Researcher: The target is an anti-sigma factor antagonist from Streptomyces: MSAPSLFLTVESEGGAVCLRLAGVLDYDTSDELAARADACIEQDPRAGELHLDCEKLRLCDSTGLSALLMIHRRTTARGITLFLDNPPPFMERMLSVTGTRHVFAPESGKARQSRPDEMRETTD

The starting design is a 65-residue minibinder: SFANLSKEEGIRILKNIAKFDSEIVARELEEAGDDIEKIKKVLKKYENSKRGSFFRFFLEYFENL

The two are predicted to dock like this:
Amino acid sequence: MSAPSLFLTVESEGGAVCLRLAGVLDYDTSDELAARADACIEQDPRAGELHLDCEKLRLCDSTGLSALLMIHRRTTARGITLFLDNPPPFMERMLSVTGTRHVFAPESGKARQSRPDEMRETTD
Amino acid sequence: SFANLSKEEGIRILKNIAKFDSEIVARELEEAGDDIEKIKKVLKKYENSKRGSFFRFFLEYFENL
């Protein structure tokens, strides 16, 4: 039996869901990614962040990019911040050439949508 | 966010992705210019193609601005 051309692994960690992508994101696999992202959001309704870890992604075409844009739209509609983590060089080039890099930058600007103060030390 | 893109930015992103994917589609989109109705006609022409989800995404985008 051959492995699928896209392999997806889900991990949940206190308010964040990480979906790891390995292999090929194209017309054959894009619907599977979109469906899995929806399921992750449904299964963890308290999640405020969805991370797509792209480190092992080997290919992404226009259909793959449209799936990422759709996931971004759906997560934004639910108040969930989408992160594209560890994009490989080909993906960075694709995002730059298509002018979509800024779409995946969080609106809050710093990807630090966590605690209000970083060095808040109060004696209790 | 994607929801805050102007029509002009959406058109630019569409055309840039099409250049990455297909010279024929990119040429037809350039011929449509900034005319949303002409752009939609190009997108509908290819919505049932192998990469139809790409074209359908932008059809929805322009319908829901």

Where do they meet?

Modeller: The target offers a mostly helical surface, with hydrophobic L65, L69, M70, M94 and V103 among serines and threonines, plus Y27, D61 and R73. The binder mainly uses helices 1 and 4 and nearby loops. All structures and binding effects here are computed, and none is measured.

Researcher: Binder I13, in helix 1, rests against target T100. Does the I13->Q variant represent an improvement?

Modeller: No, a predicted regression, with no reliable bound arrangement. A polar amide probably replaces the hydrophobic packing poorly.

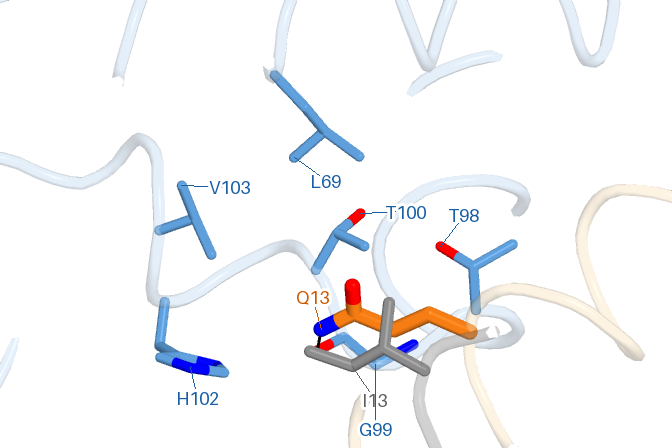
I13->Q near target T98, G99 and T100, with the old side chain gray, the new one orange and target residues blue. Only one of the repeated predictions is pictured each time, with dashes for its possible hydrogen bonds; the text follows the consensus of the predictions, so the two can differ.

Researcher: Binder N16, on the same helix, touches target T98. Should I expect N16->Y to boost binding?

Modeller: No, expect a decline. The binder's placement becomes uncertain, perhaps because the ring is too bulky here.

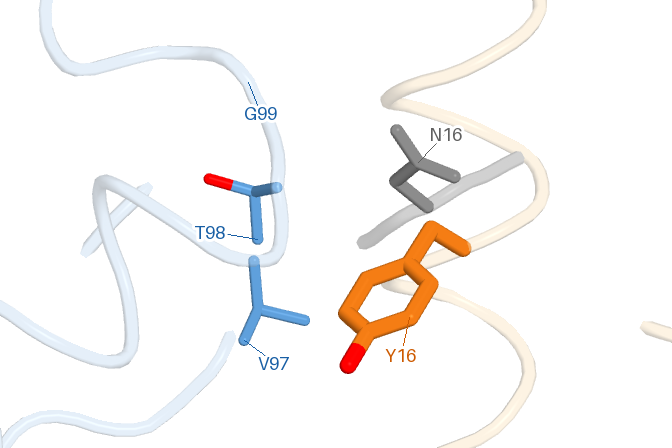
N16->Y beside target V97, T98 and G99.

Researcher: Binder D21, also in helix 1, hydrogen-bonds to target S62. Does D21->N do anything to binding?

Modeller: Yes, it is predicted to weaken it, and no convincing complex emerges. Asparagine can still hydrogen-bond, so the carboxylate, a stronger acceptor, may matter.

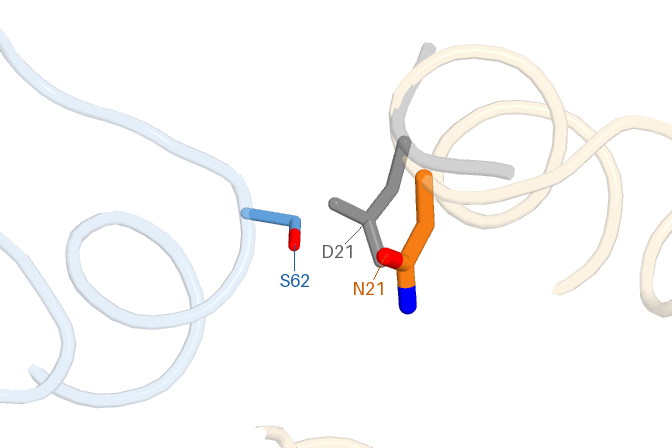
D21->N beside target S62.

Researcher: Back to binder I13, against target T100. Is I13->N an improvement?

Modeller: No, a computed regression, again without a dependable pose. Amides of both lengths lose, suggesting this position prefers a nonpolar side chain.

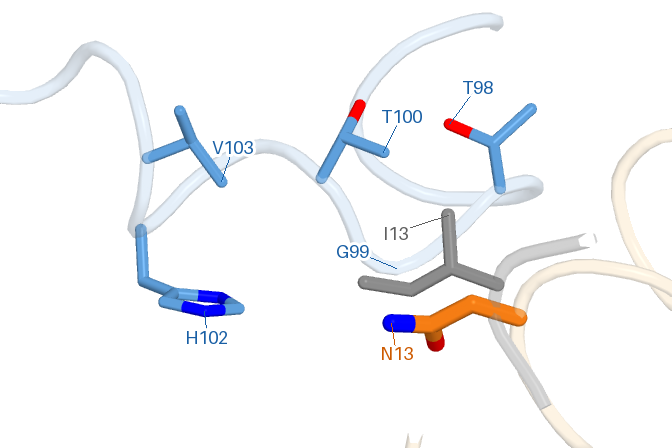
I13->N near target T98, G99 and T100.

Researcher: Binder I17, in helix 1, nestles against target S62, L65 and T98. Should I expect a boost from I17->H?

Modeller: No, expect a steep decline. The docking is unresolved; a rigid, polar ring probably fits badly beside L65.

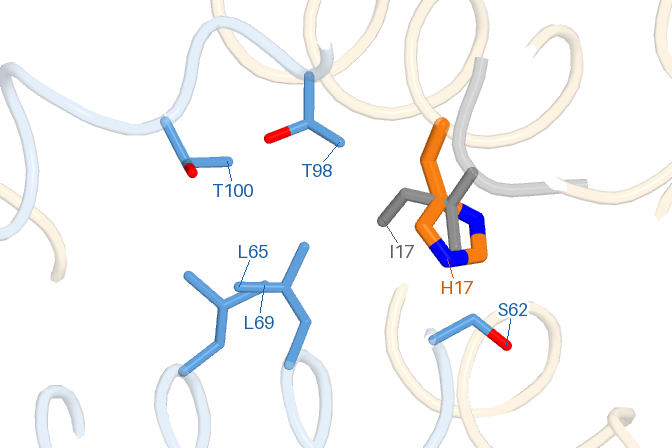
I17->H among target S62, L65, L69 and T98.

Researcher: Binder F54, in helix 4, lies on target S66. Does F54->V do anything?

Modeller: Not really, it's predicted to be neutral. Valine still touches S66, and binder S53 gains a hydrogen bond to it, while binder I17 loses target S62. These changes may offset each other. The starting design remains the incumbent, the best so far.

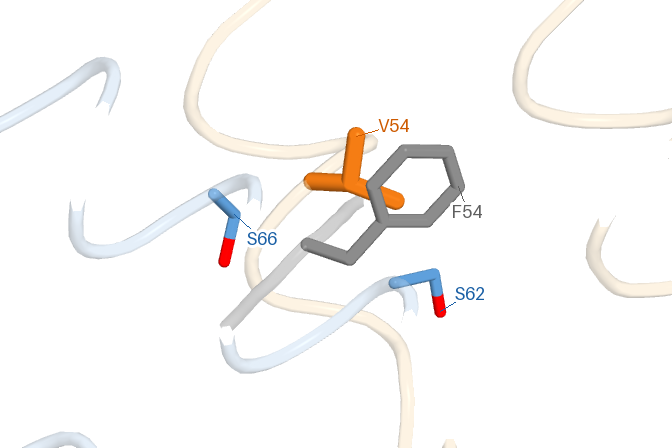
F54->V beside target S62 and S66.

Researcher: Binder F2, in the N-terminal loop, covers target L69 and V103. Does F2->W improve matters?

Modeller: No; modelled binding is neither better nor worse. Tryptophan keeps those contacts and reaches target R73, but the extra surface apparently adds little.

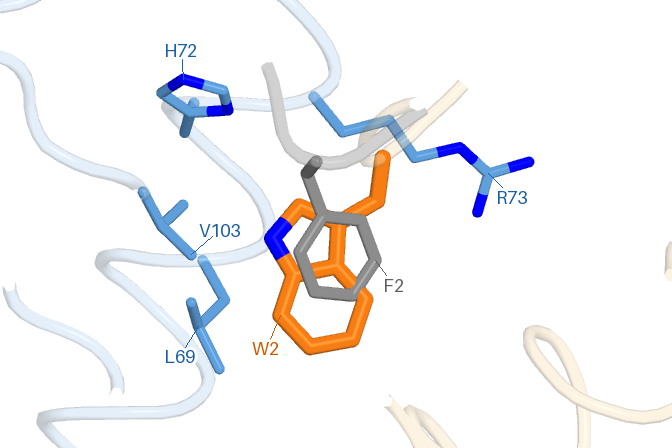
F2->W near target L69, H72, R73 and V103.

Researcher: Binder F57, in helix 4, sits on target L69 and M70. Should I expect F57->G to help?

Modeller: No, expect a decline, with no trustworthy pose. Glycine removes the ring from a hydrophobic patch and may also loosen the helix.

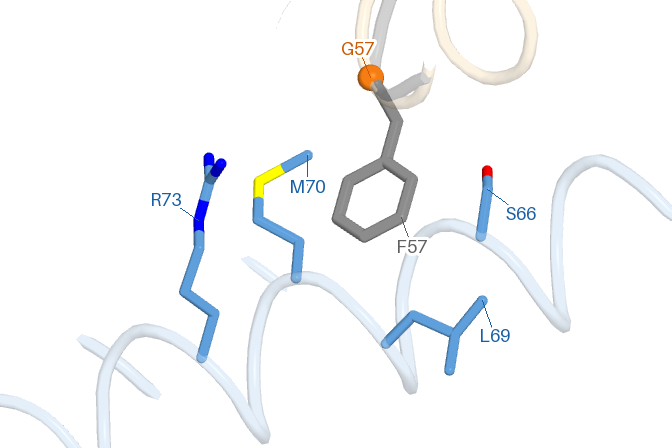
F57->G, overlaid on the earlier design's pose, near target S66, L69, M70 and R73.

Researcher: Binder F20, in helix 1, contacts target M94. Does F20->L change binding?

Modeller: Not really, the prediction is neutral. Leucine meets target T98 instead, seemingly an even trade. The incumbent stays.

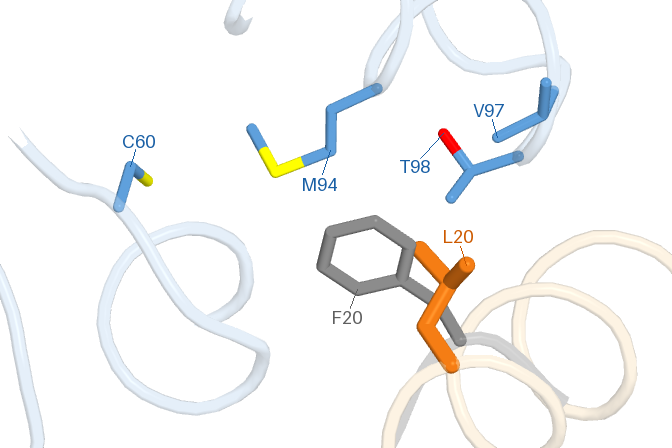
F20->L near target M94, V97 and T98.

Researcher: Binder I17 again, against target S62, L65 and T98. Is I17->M an improvement?

Modeller: Yes, a large predicted improvement, and this variant becomes the incumbent. Methionine keeps those contacts and extends to target S66 and L69, while binder L5 settles on target V103. A longer, flexible, nonpolar chain likely fills space that isoleucine leaves open and histidine cannot match.

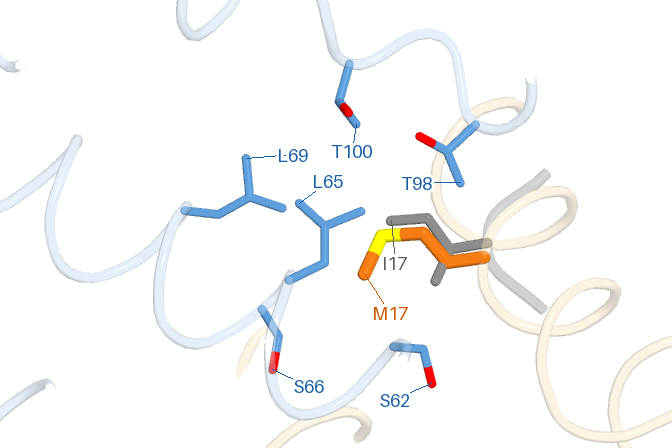
I17->M among target S62, L65, S66, L69 and T98.

Researcher: In this incumbent, binder D21 hydrogen-bonds to the side chain and backbone of target S62, but lies near the like-charged target D61. Should I expect a boost from D21->A?

Modeller: No, expect a decline. Alanine only grazes S62. Binder I13, M17 and F20 gain contacts, but binder F54 loses target S62 and binder F57 loses target S66. The aspartate's hydrogen bonding probably outweighs the repulsion.

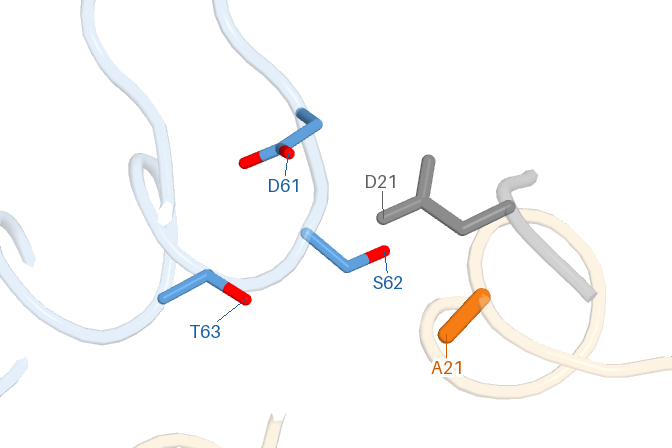
D21->A beside target D61, S62 and T63.

Researcher: Binder R51, in a loop, forms a salt bridge with target D61. Does R51->E do anything?

Modeller: Yes, it sharply weakens predicted binding, leaving the placement in doubt. Charge reversal presumably turns attraction to D61 into repulsion.

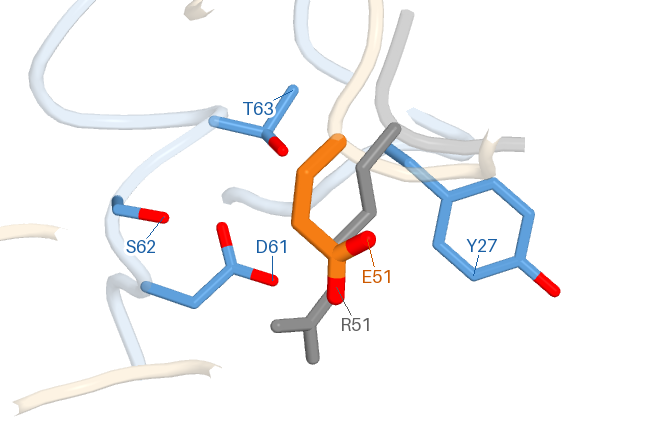
R51->E, overlaid on the earlier design's pose, near target Y27, D61, S62 and T63.

Researcher: Binder M17 spans target S62, L65, S66, L69 and T98. Does M17->Q represent an improvement?

Modeller: No, a large computed regression, without a credible complex. Glutamine has similar reach, so length alone seems insufficient. As with histidine, polarity is the likely problem.

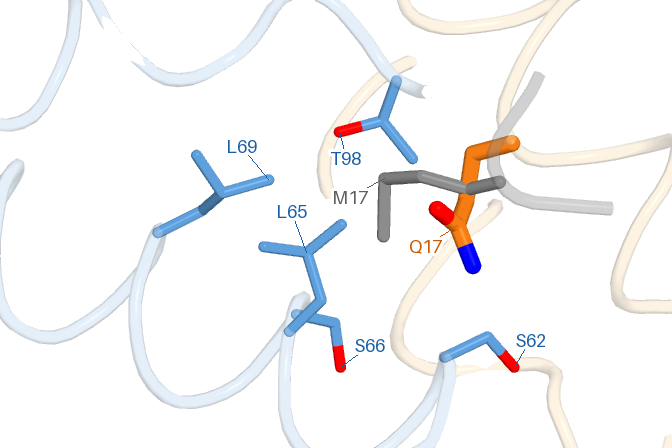
M17->Q among target S62, L65, S66, L69 and T98.

Researcher: Binder A3, in the N-terminal loop, has no lasting target contact. Should I expect A3->L to boost binding?

Modeller: Yes, a boost is predicted, and the new incumbent carries I17->M/A3->L. Leucine reaches target L69, plausibly burying more hydrophobic surface. Binder I13 also meets target G99, binder F20 meets target T98, and binder K50 hydrogen-bonds to target Y27.

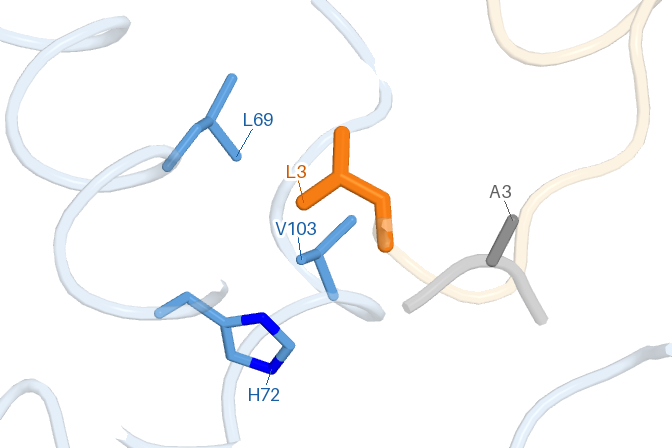
A3->L near target L69, H72 and V103.

Researcher: Binder F54 now rests on target S62. Does F54->M affect binding?

Modeller: Yes, it is predicted to weaken it greatly. Methionine touches both S62 and S66, yet the F20 and K50 contacts just gained disappear, as does binder F57's contact with target S66. Valine was tolerated in the starting design, so a ring may not be essential. Perhaps methionine unsettles its neighbours.

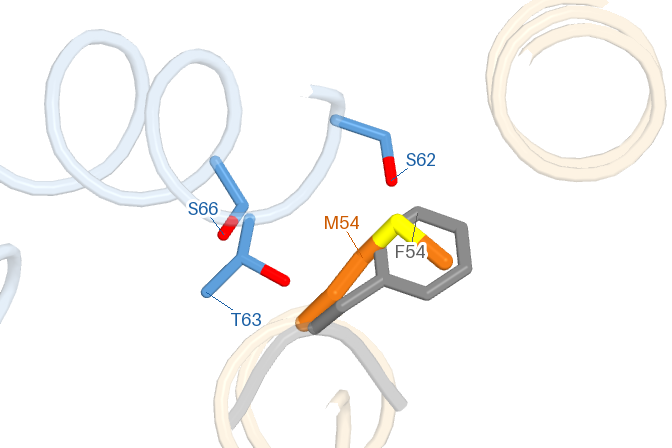
F54->M beside target S62, T63 and S66.

Researcher: Binder D21 still hydrogen-bonds to target S62, close to target D61. With L3 present, is D21->A an improvement?

Modeller: No, again a predicted regression. Alanine hardly reaches S62, though binder M17's backbone hydrogen-bonds to it. The binder loses K50's hydrogen bond to target Y27, R51's salt bridge to target D61 and F57's contact with target S66. Together with the asparagine result, this suggests the carboxylate helps organize this region.

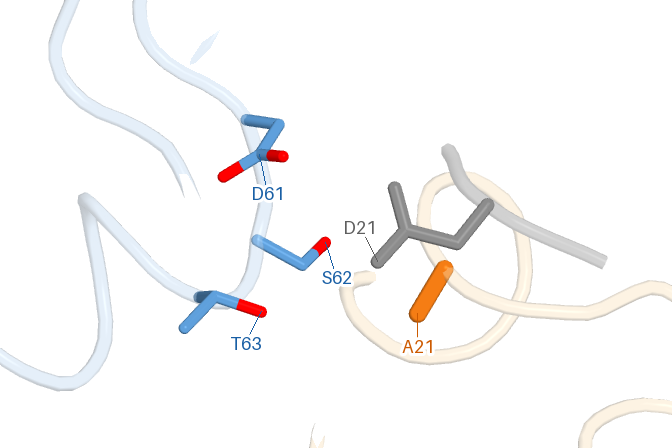
D21->A near target D61, S62 and T63.

Researcher: Binder L14, in helix 1, makes no consistent target contact. Should I expect L14->A to help?

Modeller: No, expect a decline. Alanine stays clear of the target too, so contacts don't explain it. Leucine may support the binder's own fold.

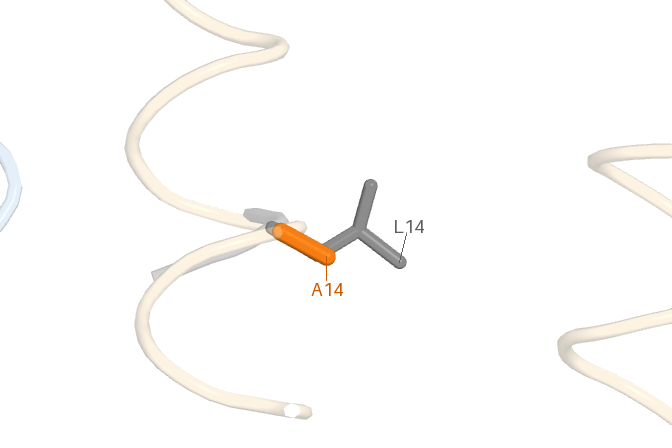
L14->A, with no target residue near enough to be drawn.

Researcher: Which design comes out best overall?

Modeller: The one with I17->M/A3->L, predicted to bind far better than the start, with a confidently modelled interface: SFLNLSKEEGIRILKNMAKFDSEIVARELEEAGDDIEKIKKVLKKYENSKRGSFFRFFLEYFENL

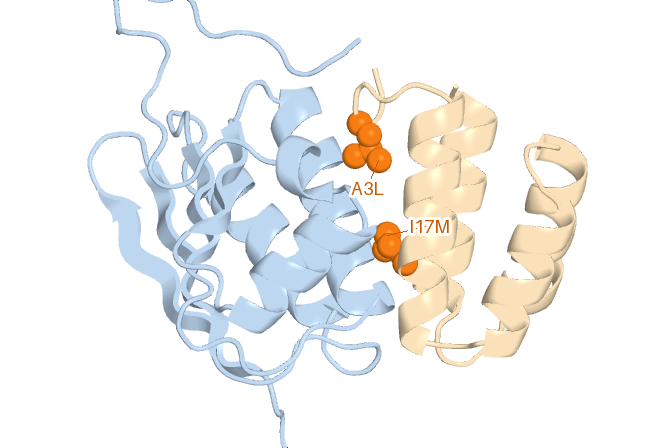
The final complex, target pale blue and binder pale orange, with side chains that differ from the start as orange spheres.

Researcher: What does this target want from a binder?

Modeller: The predictions favor nonpolar coverage around target L65 and L69: flexible methionine at binder position 17, leucine at 3 and phenylalanine at 57, which also covers target M70. Binder I13 supplies hydrophobic packing at target G99 and T100.

Among polar contacts, they favor binder D21 hydrogen-bonding to target S62 and binder R51 pairing with target D61. The final model also links binder E60 to target R73, K50 to target Y27 and N16 to target V97's backbone, though no variant isolates those bonds.

In the starting design, position 2 tolerates tryptophan, 20 leucine and 54 valine, without predicted gain. The predictions argue against polar residues at 13 or 17, tyrosine at 16, replacing the carboxylate at 21, negative charge at 51, methionine at 54, and trimming F57 or L14.